# Recognizing the helical face of a sigma factor

A binder for this sigma factor from Pseudomonadota must cover a surface of mixed chemistry. Nonpolar side chains that favor burial lie among arginines that favor water or an acidic partner. The binder here is a 72-residue minibinder.

Target: MSPNSHTAPSADAGLQDFERHRPRLFGLAYRMLGQRAEAEDLVQDVWLRWQDSERAAIAQPEAWLVTTATRLAIDRLRRLRVEREHYAVFWLPEPLV

Starting design: MSRSERIIRIVAATFNRIIQIAEANSGNGSPDPDTIEDFRRIFPDLAELYRDDAEMTRELRRLFRRYRRRLA

Structure prediction before any mutation:
């Protein structure tokens, strides 16, 4: 959504707030997760939660967004670590091949 | 810089950004309570994630103590 059409058919101030901060959210996610695809998925998750939130009640949008992204990134790291610990034998080749 | 050091710096930067935004909006440095509660939940999650990393655990504990008064 371009800023010059925010009163157009989907005039969504929430989208503009999100897009203003998207580069910071992606950078945060990429540095925490280490992979572009994971960071893009995380930013999409933040967007979906932002859409589902009561945005008018969020007093500090950027603070909410960076906190949400940080928590989601940590959740992903936790799940990935647990999965690696549980399935390491099944998913990774032996180092002594 | 290790991934662990990077994560600690990002968490600290996130909190500092929350404070900075609150100061800009209210002048007294009081972040939105719901956002602070969401941020607080990061610490037990990180503690579990890095339970076997003594340096990360030490840094996380120090970070929590730094922000404890603002989080209470």
């Amino acid at each position: 959504m371009s800023p010059n059409s925010h009163t157009a058919p989907s005039a969504d101030a929430g989208l503009q707030d999100f897009e203003r901060h998207r580069p910071r959210l992606f950078g945060l996610a990429y540095r925490m997760l280490g992979q572009r695809a994971e960071a893009e998925d995380l930013v999409q998750d933040v967007w979906l939660r932002w859409q589902d939130s009561e945005r008018a009640a969020i007093a500090q949008p950027e603070a909410w967004l960076v906190t949400t992204a940080t928590r989601l990134a940590i959740d992903r790291l936790r799940r990935l670590r647990v999965e690696r610990e549980h399935y390491a034998v099944f998913w990774l080749p032996e180092p002594l091949v | 810089m290790s991934r662990s050091e990077r994560i600690i710096r990002i968490v600290a930067a996130t909190f500092n950004r929350i404070i900075q935004i609150a100061e800009a909006n209210s002048g007294n440095g009081s972040p939105d309570p719901d956002t602070i509660e969401d941020f607080r939940r990061i610490f037990p999650d990180l503690a579990e994630l890095y339970r076997d990393d003594a340096e990360m655990t030490r840094e996380l504990r120090r970070l929590f103590r730094r922000y404890r008064r603002r989080l209470a």

All structures and outcomes described are computed, and none is a laboratory measurement. Each design makes replacements in the incumbent, the best binder so far, and is compared with it. Residues belong to the binder unless assigned to the target.

## Design 1

I18Q, E48L and L49Q alter both interface helices. I18 rests on target A63, E48 pairs with target R78, and L49 lies against target L77, R78 and R81.

The design scores far below the starting incumbent and has no reliable bound structure. Losing nonpolar packing and a salt bridge together may explain this.

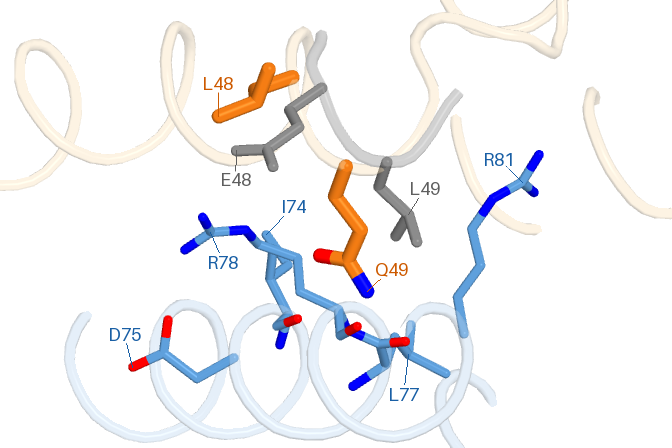
L49Q and E48L overlaid on the earlier pose near target L77, R78 and R81, with old side chains gray, new ones orange and target residues blue. These views use one predicted model apiece and draw its polar contacts as dashes; the discussion ignores those that don't recur across predictions.

## Design 2

I21Y replaces a side chain nestled against target Q60, E62 and A63. It comes with A22G, which only grazes target Q60, and D32N, where a backbone hydrogen bond reaches that glutamine.

The set is predicted to be strongly deleterious, leaving the docking uncertain. Tyrosine may fit poorly, and glycine may loosen the helix.

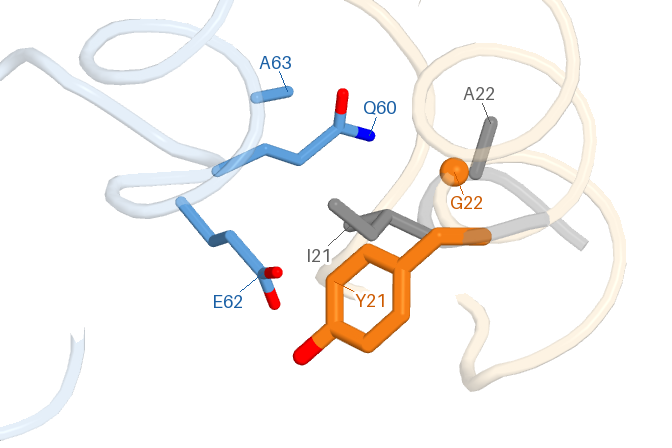
I21Y and A22G overlaid on the earlier pose beside target Q60, E62 and A63.

## Design 3

P31T, D45R and L46R come next. P31 brushes target Q60, D45 pairs with target R78, and L46 covers target I74.

This design ranks far lower, with no dependable pose. The added arginines plausibly meet repulsion from the target's own, and one displaces a hydrophobic contact.

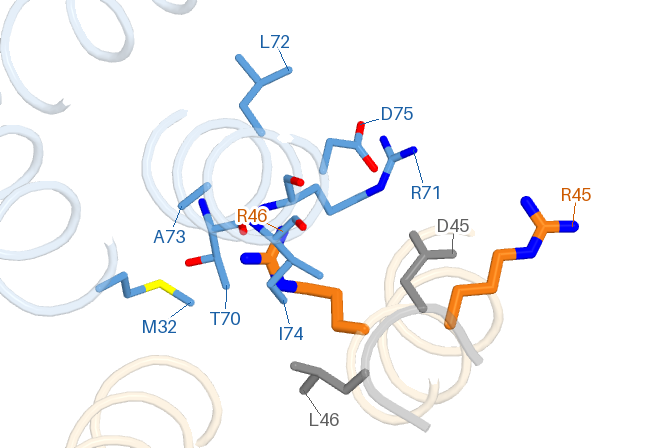
D45R and L46R overlaid on the earlier pose near target R71, I74 and D75.

## Design 4

I21V shortens the side chain on target Q60, E62 and A63. D32S alters the loop residue bonded to target Q60, and F39Q removes a ring that skims target T67.

Binding is predicted to weaken greatly, and no clear arrangement emerges. Lost nonpolar bulk could harm both the interface and the binder's fold.

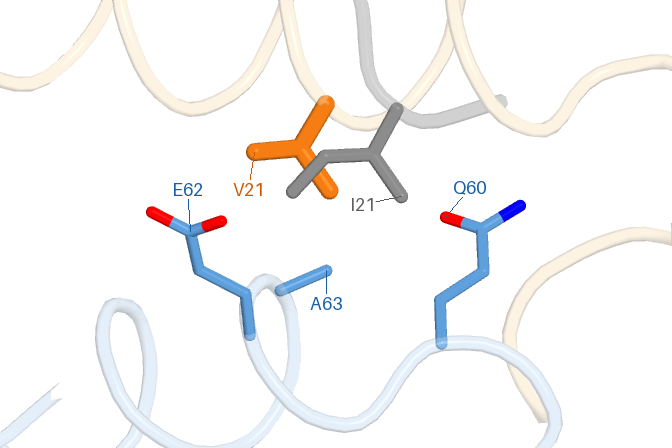
I21V beside target Q60, E62 and A63.

## Design 5

I10V trims the residue seated on target L28, R31 and M32. S30A changes a loop residue at the edge of target Q60, and D38G removes a salt bridge to target R71.

The design scores far above the incumbent and takes its place. V10 keeps the same partners, and G38 keeps a backbone hydrogen bond to target R71. In the loop, G29 takes over from D32 in bonding to target Q60, and P31 settles onto target Q60 and A63. D45 loses its pairing with target R78. Smaller side chains may permit a closer fit, although no single replacement can be credited.

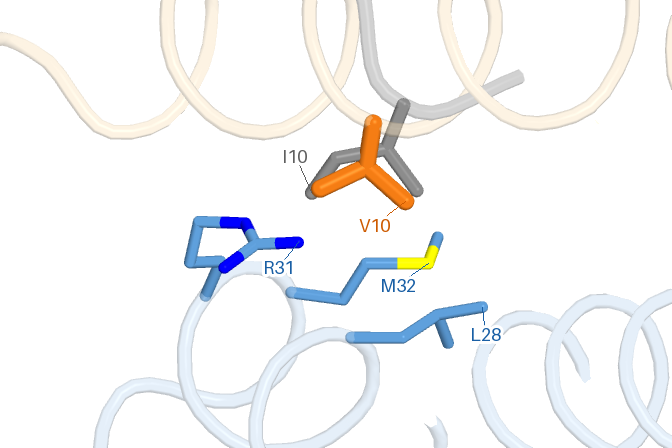
I10V against target L28, R31 and M32.

## Design 6

I21L moves a branch in the side chain touching target Q60, E62 and A63. Y50H alters a marginal contact with target L77, and D52M a residue with no lasting partner.

The result ranks far lower and cannot be placed reliably. Leucine matches isoleucine in size, so any contribution from position 21 probably reflects shape.

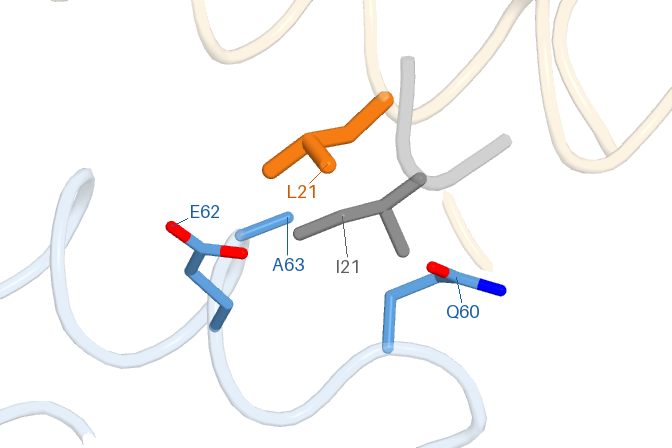
I21L near target Q60, E62 and A63.

## Design 7

T14W replaces a threonine that touches target V66 and hydrogen-bonds to target T70. G38D restores the acid by target R71, and F39Y adds a hydroxyl near target T67.

These changes are predicted to be highly deleterious, and the complex is poorly defined. Tryptophan may be too large for the threonine's space.

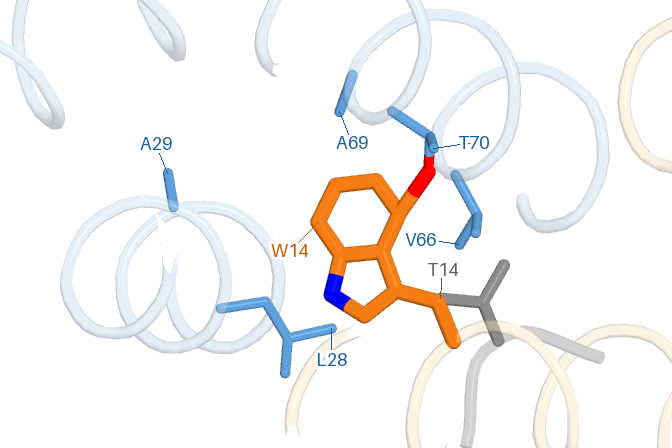
T14W among target L28, V66 and T70.

## Design 8

I18L alters the contact with target A63, G38Y adds a ring where the backbone bonds to target R71, and D52E lengthens an unpaired acid.

The design scores below the incumbent. L18 adds target V66, Y38 lies on target T67 and T70, and D45 regains target R78. However, G29 and P31 lose their hold on the target, suggesting that the new bulk unseats the loop.

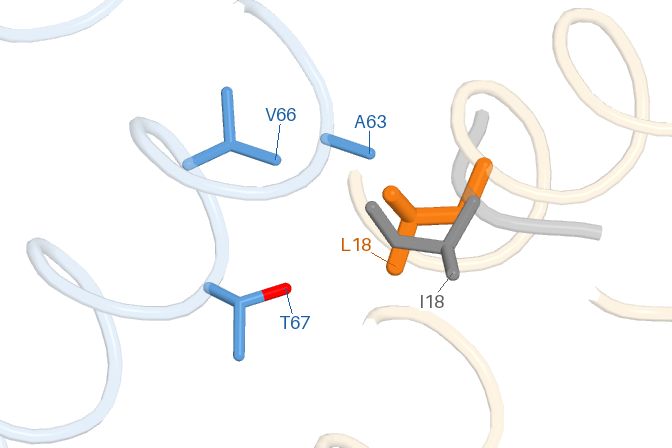
I18L beside target A63, V66 and T67.

## Design 9

V10L enlarges the residue on target L28, R31 and M32. D45Y removes a salt bridge, now to target R71, and L49E puts an acid against target L77, R78 and R81.

Predicted binding weakens sharply, with no trustworthy pose. Despite the nearby arginines, glutamate may be a poor substitute for leucine's packing.

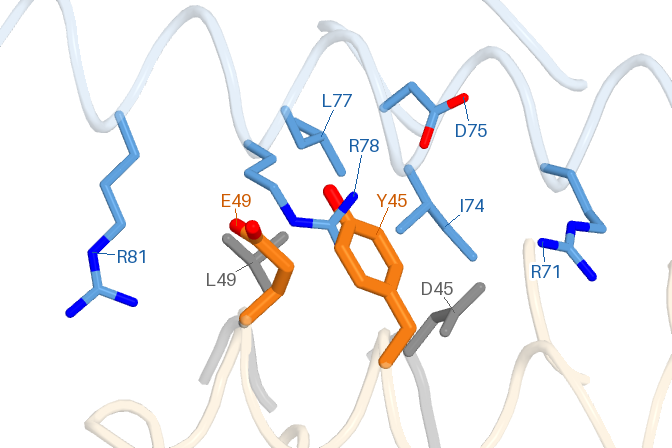
D45Y and L49E overlaid on the earlier pose near target R71, L77, R78 and R81.

## Design 10

V10L, at target L28, R31 and M32, now accompanies R41Y and L46I. R41 lies along target R71 despite their like charges, and L46 rests on target I74.

The combination ranks far lower, and its placement is unresolved. Leucine at 10 is shared with design 9 and may be the wrong shape for this patch.

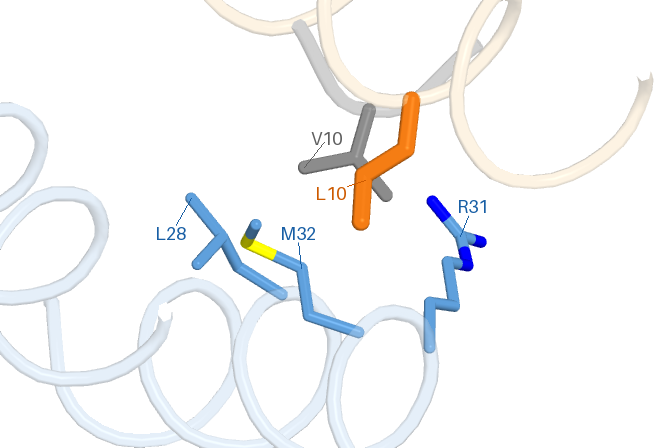
V10L against target L28, R31 and M32.

## Design 11

T14W, at target V66 and T70, is joined by G29T and R41E. G29 bonds through its backbone to target Q60, while R41 flanks target R71.

The design scores far below the incumbent and yields no credible complex. Any benefit from reversing the charge at 41 may be outweighed by tryptophan crowding or a constrained loop.

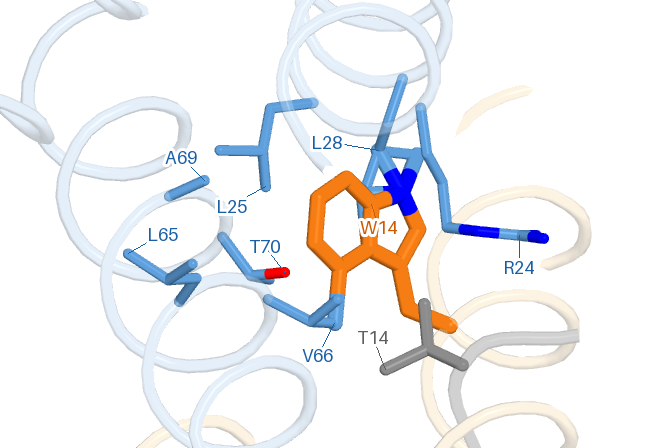
T14W near target L28, V66 and T70.

## Design 12

R3E reverses a charge close to target R84, I7V shortens the contact with target M32, and R9E reverses a charge with no steady partner.

The set is predicted to be beneficial, and this design becomes the incumbent. E3 forms a salt bridge with target R81, V7 still meets target M32, and E9 stays unpaired. R6 no longer packs against target R31, and G29 loses its hydrogen bond. Better charge complementarity is a likely reason for the gain, though the replacements are not separated.

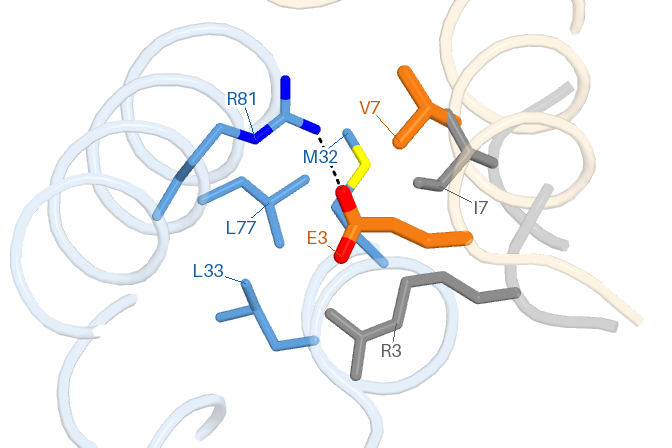
R3E and I7V near target M32 and R81.

## Design 13

E3N removes the acid paired with target R81. R6K replaces an arginine hydrogen-bonded to the backbone of target R31, and R41Q neutralizes the neighbor of target R71.

This design ranks lower. N3 has no steady partner, while K6 and Q41 simply pack on their target arginines. E9 gains a salt bridge to target R31, apparently too little to offset the lost polar contacts.

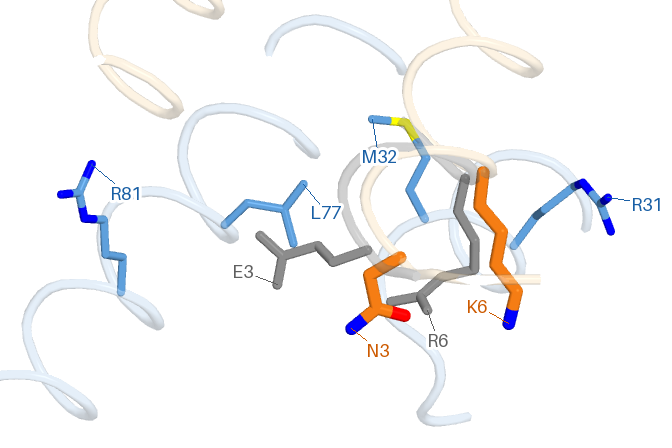
R6K and E3N near target R31 and R81.

## Design 14

R17N replaces a residue that lies along target R24 and pairs with target E62. I21V shortens the contact with target Q60, E62 and A63, and D34E extends an unengaged acid.

The replacements are predicted to weaken binding greatly. N17 offers target E62 a hydrogen bond in place of the salt bridge, and V21 reaches only target Q60. These losses probably outweigh the new hydrogen bond from E34 to target W64.

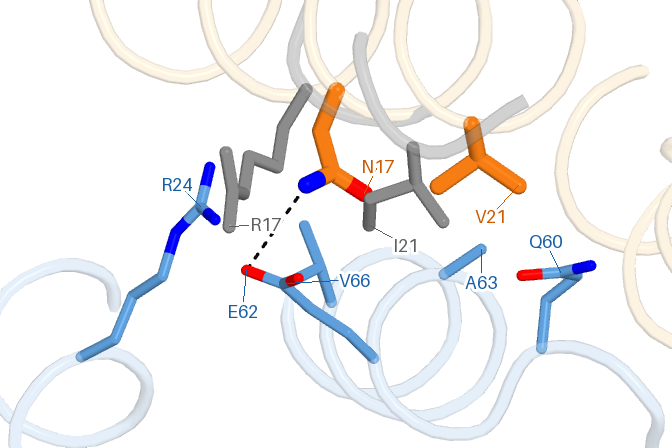
R17N and I21V beside target R24, Q60, E62 and A63.

## Design 15

R6Q alters the hydrogen bond donor to target R31, V10L enlarges the residue on target L28, R31 and M32, and A30E adds charge near target Q60.

The design falls far below the incumbent in rank, without a settled pose. Leucine at 10 has now fared badly with three sets of companions, suggesting that the site prefers the beta branching of valine or isoleucine.

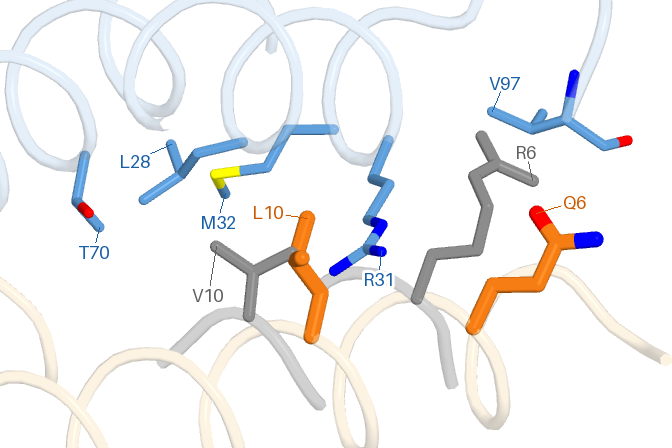
V10L and R6Q near target L28, R31 and M32.

## Design 16

A13V, I18V and L46V each introduce valine. A13 has no steady partner, I18 now only skims target A63, V66 and T67, and L46 covers target I74.

The set is predicted to be deleterious. V13 stays unengaged, V18 remains marginal, and V46 keeps target I74, but I42 loses it. Thinner coverage there may matter, as may valine's low helix propensity.

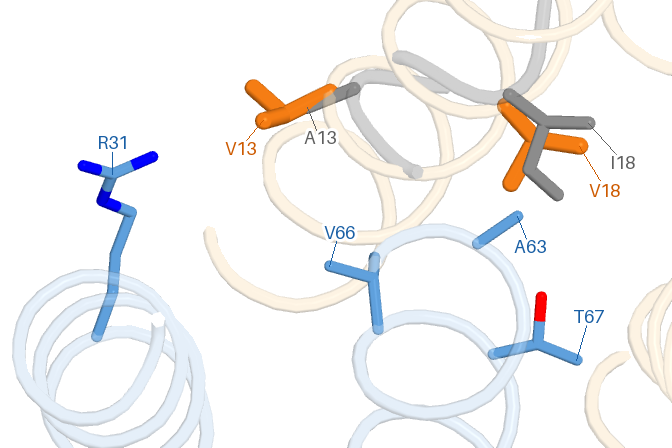
I18V and A13V near target R31, A63 and T67.

## Design 17

R6K changes the donor to the backbone of target R31, I21M the residue on target Q60, E62 and A63, and N28H a loop residue with no lasting contact.

The design scores far below the incumbent. K6 hardly reaches target R31, M21 misses target Q60, and I42 leaves target I74. Y50 gains target R81, but the fit seems looser overall.

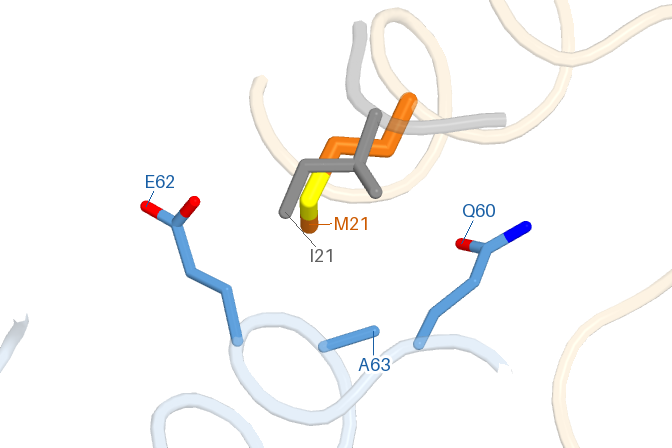
I21M beside target Q60, E62 and A63.

## Design 18

T14Q lengthens the residue that touches target V66 and bonds to target T70. A30L and P31K replace loop residues that graze target Q60.

The result ranks lower. Q14 meets target L28 and V66 but loses the hydrogen bond, and I42 leaves target R71. These losses may outweigh the new contacts of K31 with target A59 and Q60.

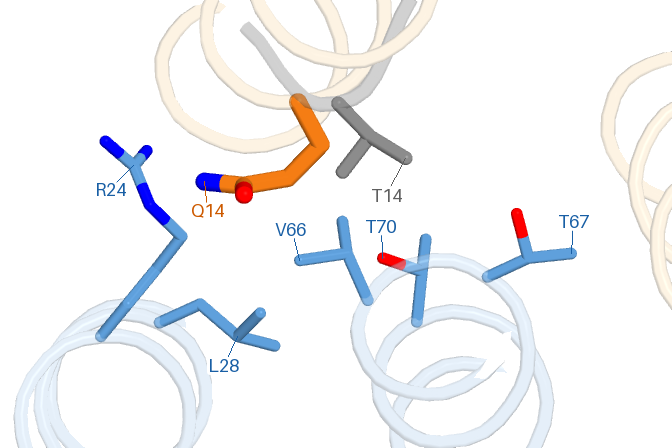
T14Q among target L28, V66 and T70.

## What the site asks of a binder

The best binder is design 12, which carries I10V, S30A and D38G together with R3E, I7V and R9E. It ranks far above the start, and its interface is predicted with confidence.

Final design: MSESERVIEVVAATFNRIIQIAEANSGNGAPDPDTIEGFRRIFPDLAELYRDDAEMTRELRRLFRRYRRRLA

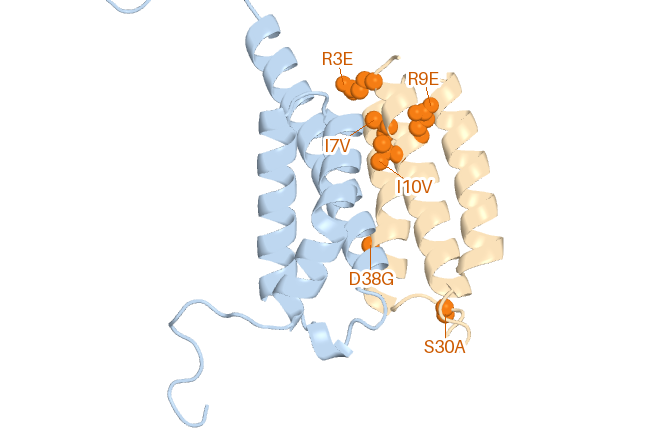
The final complex, with the target pale blue, the binder pale orange and side chains that differ from the start as orange spheres.

Because replacements always come in groups, preferences at single positions are inferences. Along the first helix, the predictions favor compact, beta-branched residues: valines at 7 and 10 on the target's L28 and M32 patch, threonine at 14 bonded to target T70, and isoleucine at 21 against target Q60, E62 and A63. Along the second, they favor nonpolar I42 and L46 over target I74, L49 against target R78 and R81, and little bulk at 38.

The favored polar contacts join E3 to target R81, R17 to target E62, and R6 and D32 to the target's backbone. The predictions argue against leucine at 10, larger residues at 14, any of the tested substitutes at 21, and charged or polar residues at 46 or 49.